Researcher: The target is a bacterial acylphosphatase. Which part of it is the site?

Modeller: A patch of helices and their neighbouring loops. All structures and binding effects described here are computed, not measured.

Researcher: The target sequence is: MVKKRMKIRIYGRVQGVSYRFEARTMARYLGVKGLVKNMADGSVYAEAEAGEKALGGFVSWCRKGPDFARVERVETEEMPVQGDDVFDIKL

The binder, a nanobody, starts as: QLQLVESGGGLVQPGGSLRLSCEASGFLLSNYANGWYRQAPGKQRELVAFITESGRTDYADSVKGRFTISRDNAKNTVYLQMNSLRPEDTAIYYCAALSVTSPSFPRYWGKGTPVTVSS

The predicted pose of the binder on its target:
């Protein structure tokens, strides 16, 4: 299985809406490893590492987010695989 | 035709317990990931507990150690056992099923069951 890792930056009304908890839940459900954190500019930052199908599903979820999130823009960029074993919320 | 019906809500004192049930009809819950969400007055609906098709669980930090999600496939029902209830747990609680075969992850919602925690 070929794994890829993506940096993901999510802009909009995305903090204070349980985005990070729901992202962790979906990542674990899809088998995606990495991290998610709030950024000082009000955006959410994630790194996701998985096979192509799981990674695509996670990015698709990120564009929707929690029910009350208002996702305005999602930026993605491939980065080197790091071999994470878990998906965690980071500070 | 497809329905989720929550029950078991009510008025309870702080420190008390309630068990919420969500029975599905028209589809098998075991084919879906399931979640309990809540919406407090003036707040947004939030996920509090999640269970996968295989039975793995995840919880919001605010309820971890107090709430337990479980599923009885024979009864086509998912449960939320709520212990050590606090006034901040007051909310309408909703059951959800997520389709695992759709890229958009559509959620099927119940009507909700109200829980009030107050003296």

Numbering is sequential along each chain, with no antibody scheme. Each round mutates the best binder so far, the incumbent. Does R56H with Y59R weaken the interaction?

Modeller: Yes, it is predicted to. Neither the starting design nor this CDR2 variant docks convincingly, so contacts cannot explain why. The starting design stays.

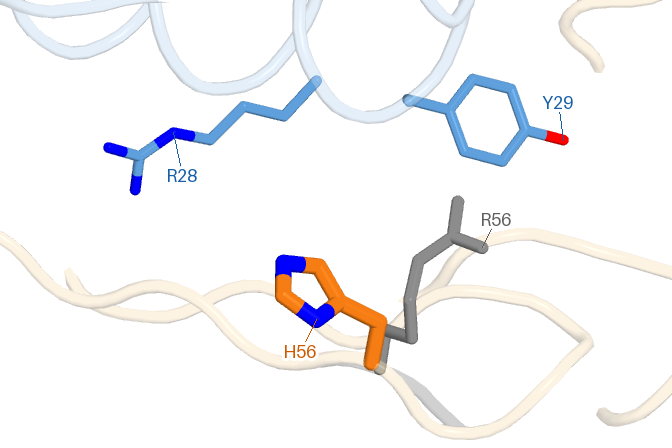
R56H near target Arg28 and Tyr29, with the old side chain gray, the new one orange and target residues blue. Only one of the repeated predictions is pictured each time, with dashes for its possible hydrogen bonds; the text follows the consensus of the predictions, so the two can differ.

Researcher: What's the likely effect of T52S with P106E?

Modeller: Likely a gain in binding, and this becomes the incumbent. The binder now takes a defined position, with its CDR2 Ser52 against target Tyr29, while its CDR3 Glu106 has no lasting partner. Losing threonine's methyl may make room for the ring, but neither mutation can be credited alone.

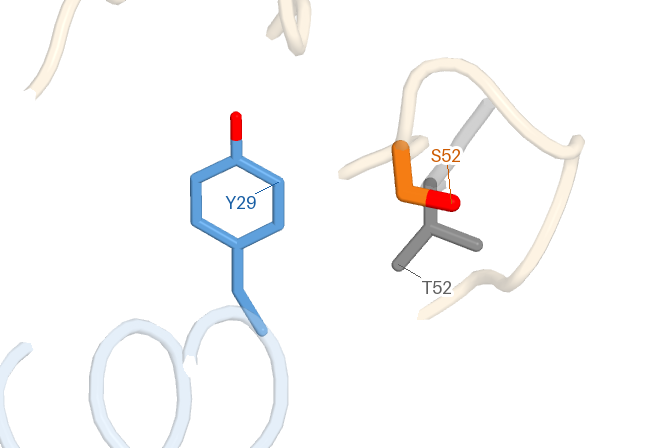
T52S beside target Tyr29.

Researcher: Does the variant with L98F and T101L bind more tightly than the incumbent?

Modeller: No; predicted binding is weaker. In CDR3, position 98 makes no stable contact either way, and Leu101 loses threonine's light touch on target Ser60. Binder Arg45 also loses its salt bridge to target Asp67, and binder Val100 leaves target Leu30 and Gly57, suggesting that the bulkier pair shifts the fit.

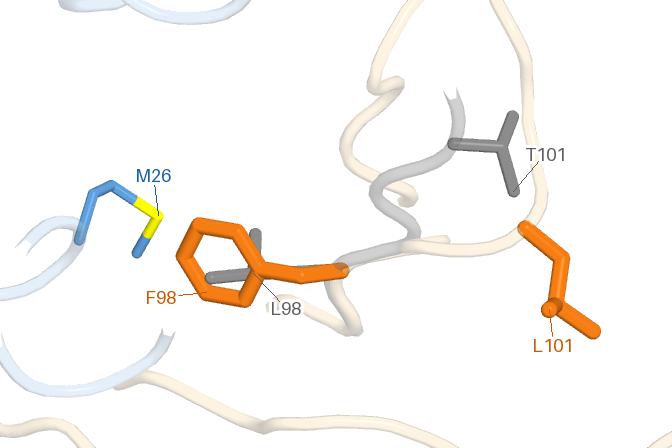
T101L and L98F near target Met26, with the old binder laid onto the new pose.

Researcher: Does E53V improve binding?

Modeller: No, it is expected to make binding worse. Glu53 in CDR2 lies against target Tyr29 and hydrogen-bonds to it. Valine's side chain cannot make that bond, which may be why the docking becomes uncertain.

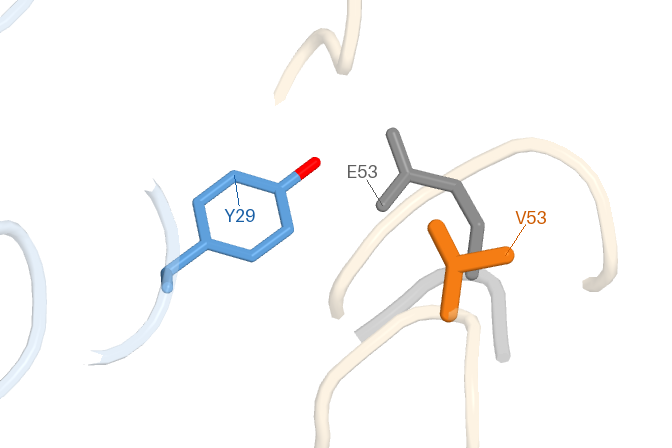
E53V beside target Tyr29.

Researcher: Were the binder to carry L98F alone, how would it fare?

Modeller: Likely worse than the incumbent. Binder Leu98 has no persistent target contact, yet phenylalanine there leaves the binder without a reliable placement. The contacts don't explain this loss.

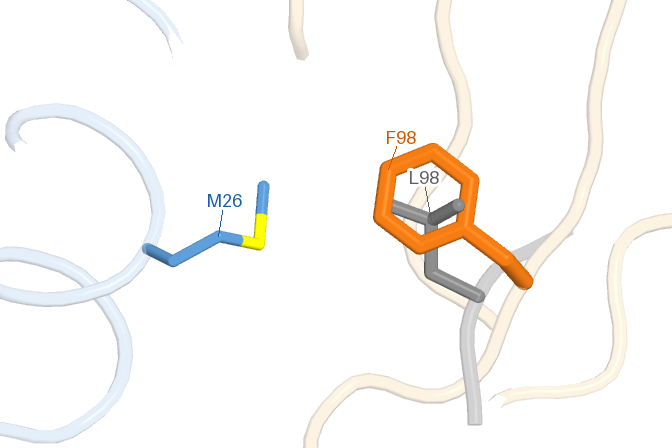
L98F near target Met26.

Researcher: Does binding rise after A33F?

Modeller: No, predicted binding falls sharply. Ala33 in CDR1 rests its methyl against target Tyr29. A phenyl ring probably overfills that space, and the binder no longer settles on the site.

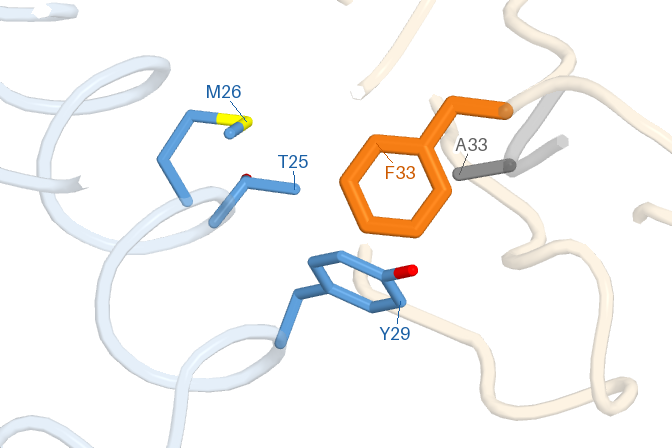
A33F with target Thr25, Met26 and Tyr29.

Researcher: Does E53V with F105Y weaken the interaction?

Modeller: Yes, the modelled interaction weakens. Phe105 in CDR3 nestles against target Met26, Trp61 and Lys64, with a backbone hydrogen bond to that lysine; the variant has no dependable docking. An added hydroxyl might sit poorly in this largely nonpolar spot, but E53V already hurts alone, so tyrosine's share is unclear.

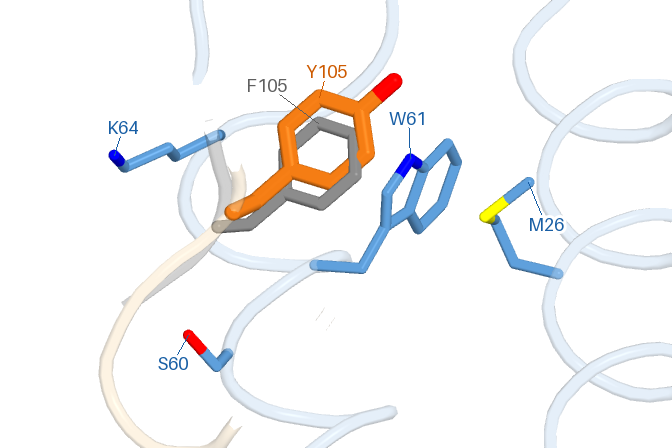
F105Y among target Met26, Ser60, Trp61 and Lys64.

Researcher: What's the likely effect of A33W with S52L?

Modeller: Likely a loss in binding. Binder Ala33 and Ser52 both touch target Tyr29, and enlarging them together leaves the placement unresolved. Crowding around the ring is plausible, though the two effects cannot be separated.

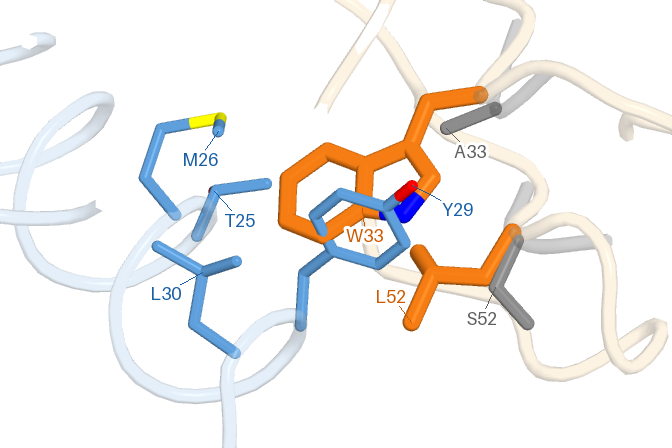
A33W and S52L near target Thr25, Met26, Tyr29 and Leu30, with the variant laid onto the earlier design's pose.

Researcher: Does the F50N variant bind more tightly than the incumbent?

Modeller: No; computed binding is far weaker. Phe50 in CDR2 covers target Thr25 and Tyr29. Smaller, polar asparagine presumably cannot replace that broad hydrophobic face, and no clear binding mode remains.

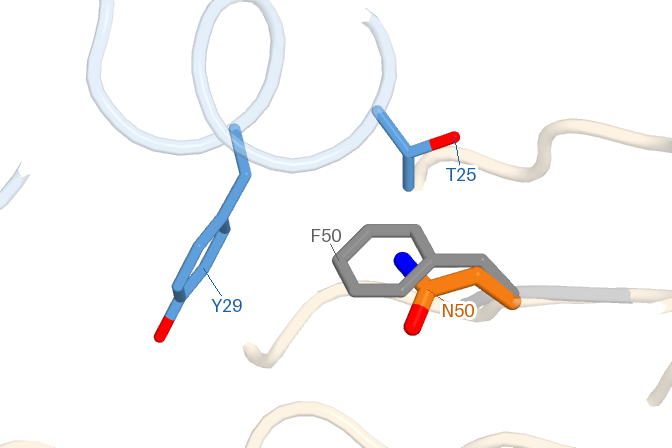
F50N near target Thr25 and Tyr29, with the variant laid onto the earlier design's pose.

Researcher: Does E53I with R107H improve binding?

Modeller: No, it makes predicted binding much worse. Arg107 in CDR3 forms a salt bridge with target Glu22, hydrogen-bonds to the backbone of target Gly65 and leans on target Asp67. Histidine is shorter and mostly uncharged, while isoleucine cannot keep binder Glu53's hydrogen bond to target Tyr29. The docking becomes unreliable, perhaps because both polar anchors go together.

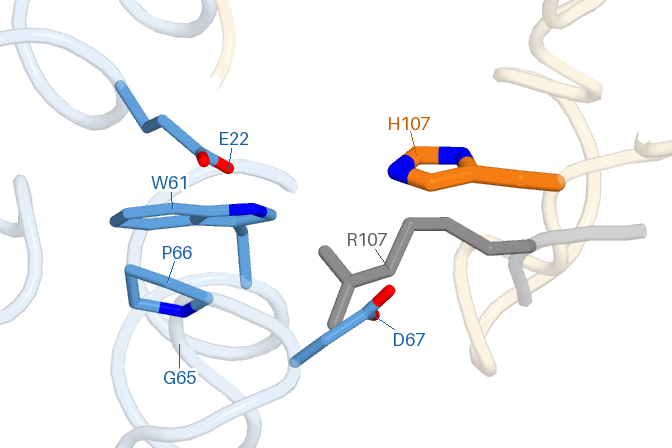
R107H with target Glu22, Trp61, Gly65, Pro66 and Asp67.

Researcher: Were the binder to carry F50S, how would it fare?

Modeller: Likely far worse than the incumbent. Serine, like asparagine, removes the ring that meets target Thr25 and Tyr29, and the binder again lacks a definite position. Both results suggest a need for a large nonpolar surface here.

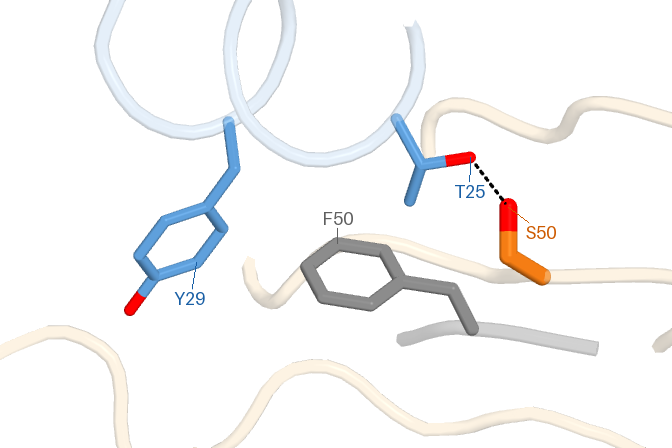
F50S beside target Thr25 and Tyr29.

Researcher: Does binding rise after R107H alone?

Modeller: No, it is predicted to fall. Histidine keeps none of arginine's links to target Glu22, Gly65 and Asp67. Binder Phe50 gains target Met26, but binder Val100, Ser102 and Phe105 lose their packing against target Gly57, Gly56 and Lys64, respectively. Arginine's reach and charge seem to help seat the whole CDR3.

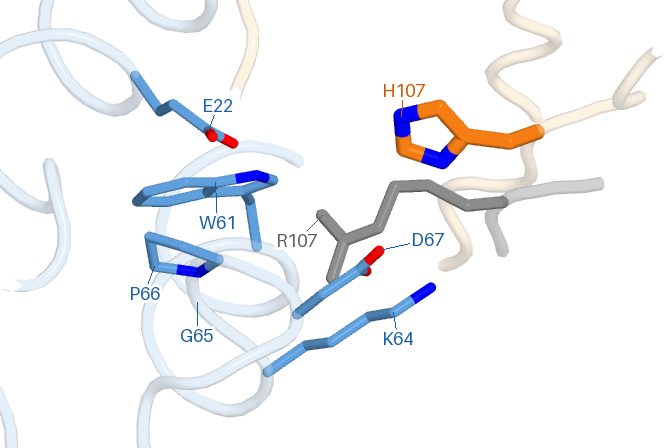
R107H with target Glu22, Trp61 and Lys64 through Asp67.

Researcher: Does L98I with V100I weaken the interaction?

Modeller: No, the modelled interaction is essentially unaffected, and the incumbent stays. In CDR3, Ile98 grazes target Tyr29, while Ile100 keeps valine's contacts with target Leu30 and Gly57 and adds Met26 and Tyr29. Binder Phe50 also reaches target Met26. The extra hydrophobic contact brings no evident benefit.

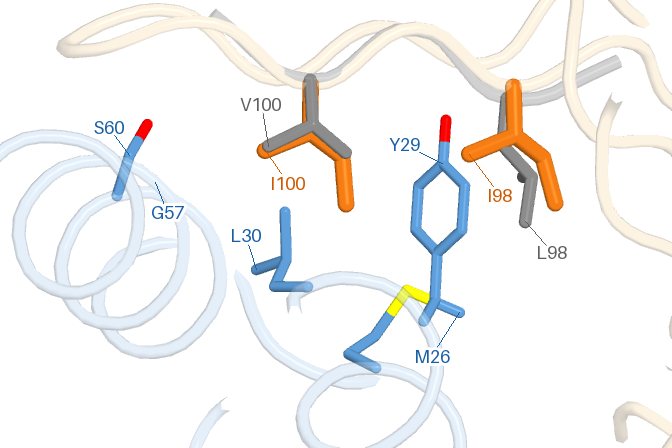
V100I and L98I with target Met26, Tyr29, Leu30, Gly57 and Ser60.

Researcher: What's the likely effect of P103T?

Modeller: Likely a large gain in binding, making this the incumbent. Pro103 in CDR3 only brushes target Ser60, whereas Thr103 makes a backbone hydrogen bond with it. Binder Ser104 gains one too, and binder Phe105 closes onto the same serine, while binder Ser102 moves from target Gly56 to Lys53. Proline restricts the backbone and lacks an amide hydrogen, so replacing it may let the loop fit against the helix.

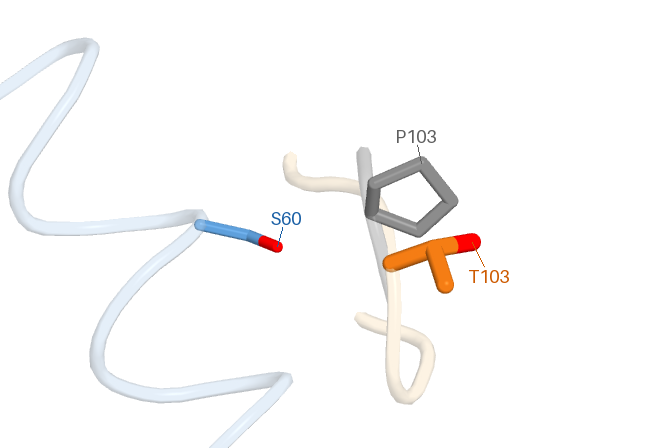
P103T beside target Ser60.

Researcher: Does the variant with A33P and N34L bind more tightly than the incumbent?

Modeller: Yes, it is predicted to, and both mutations carry forward. In CDR1, Pro33 sits against target Tyr29 as alanine does, and position 34 has no regular target contact before or after. Binder Val100 gains target Met26, and the salt bridge seen earlier between binder Arg107 and target Glu22 reappears. Compact proline may stiffen the loop, or leucine may improve internal packing; their contributions are not isolated.

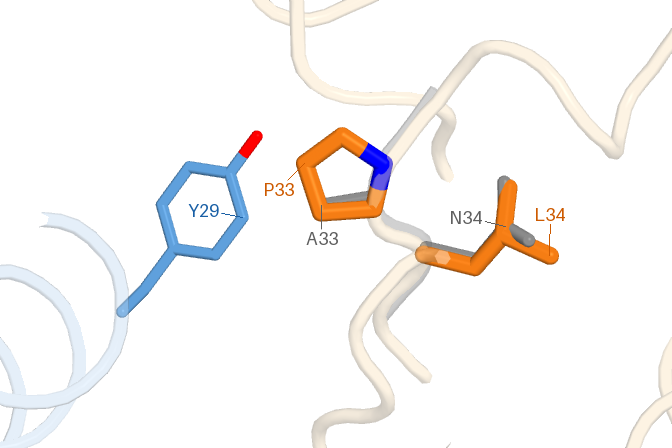
A33P and N34L near target Tyr29.

Researcher: Does S102E improve binding?

Modeller: No, the prediction is roughly neutral, so serine stays. Glu102 in CDR3 still lies against target Lys53, without a salt bridge, and adds a backbone hydrogen bond to target Ser60. Binder Gln44 gains a hydrogen bond to the backbone of target Gly16. However, binder Val100 leaves target Tyr29 and binder Phe105 leaves target Ser60, so the changes may cancel.

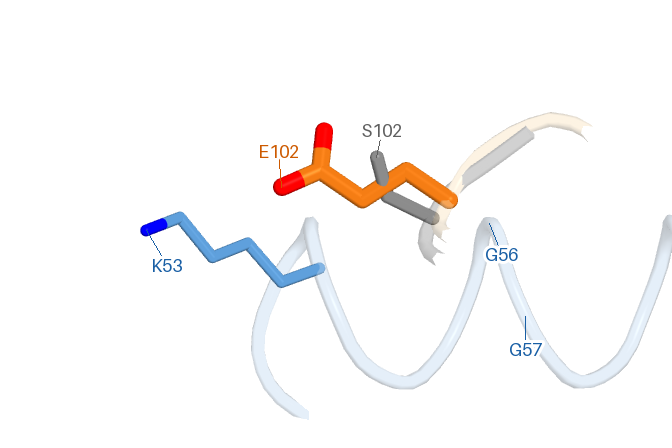
S102E with target Lys53, Gly56 and Gly57.

Researcher: Were the binder to carry V100I and S102A, how would it fare?

Modeller: Likely on par with the incumbent, which stays. Binder Ile100 retains target Tyr29, Leu30 and Gly57, and Ala102 touches target Lys53 as serine does. Target Met26 loses binder positions 100 and 105 but gains binder Phe50. The packing appears to rearrange without improving.

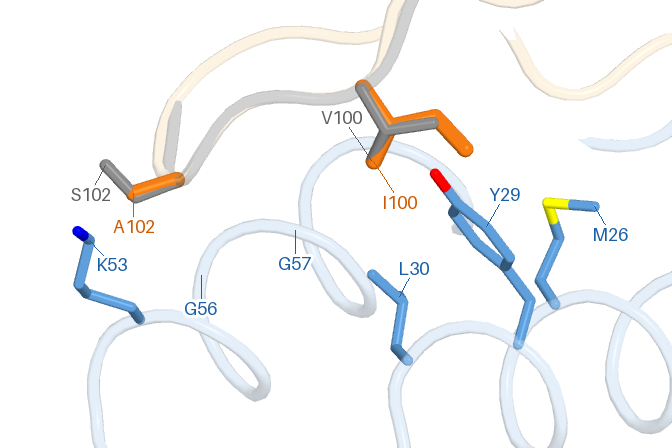
V100I and S102A with target Met26, Tyr29, Leu30, Lys53, Gly56 and Gly57.

Researcher: Which design is best overall?

Modeller: The one carrying A33P, N34L, T52S, P103T and P106E. It is predicted to bind far better than the start, with a well-defined interface.

Its sequence is: QLQLVESGGGLVQPGGSLRLSCEASGFLLSNYPLGWYRQAPGKQRELVAFISESGRTDYADSVKGRFTISRDNAKNTVYLQMNSLRPEDTAIYYCAALSVTSTSFERYWGKGTPVTVSS

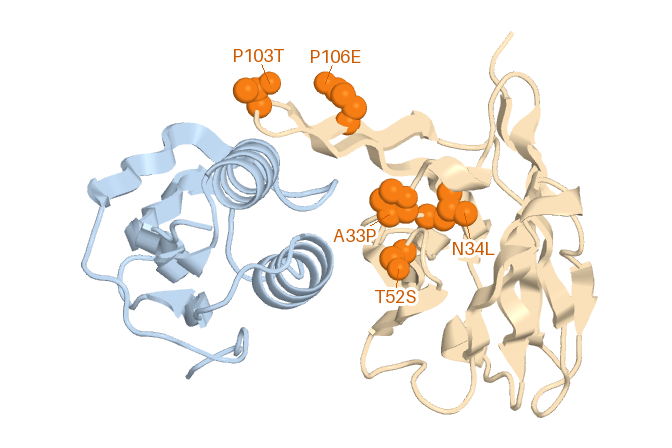
The final complex, with the target pale blue, the binder pale orange and side chains that differ from the start as orange spheres.

Researcher: What does this target want from a binder?

Modeller: The predictions favor a close fit around target Tyr29. The binder supplies compact residues at 33 and 52, an aromatic ring at 50, a hydrogen-bonding glutamate at 53, and valine or isoleucine at 100.

In CDR3, they favor threonine over proline at 103, with backbone hydrogen bonds to target Ser60. They also favor Phe105 against target Met26 and Trp61, and long, positive Arg107 reaching target Glu22. Binder Glu106 pairs with target Lys64 in the final model, while binder position 102 appears tolerant.

Other contacts are untested by mutation: binder Arg45 and Asp58 form salt bridges with target Asp67 and Arg28, respectively, and binder Leu47 covers target Phe21, Glu22 and Thr25.

The binder changes that the predictions disfavor are bulky aromatics at 33, small polar residues at 50, branched hydrophobic residues at 53, phenylalanine at 98 and histidine at 107.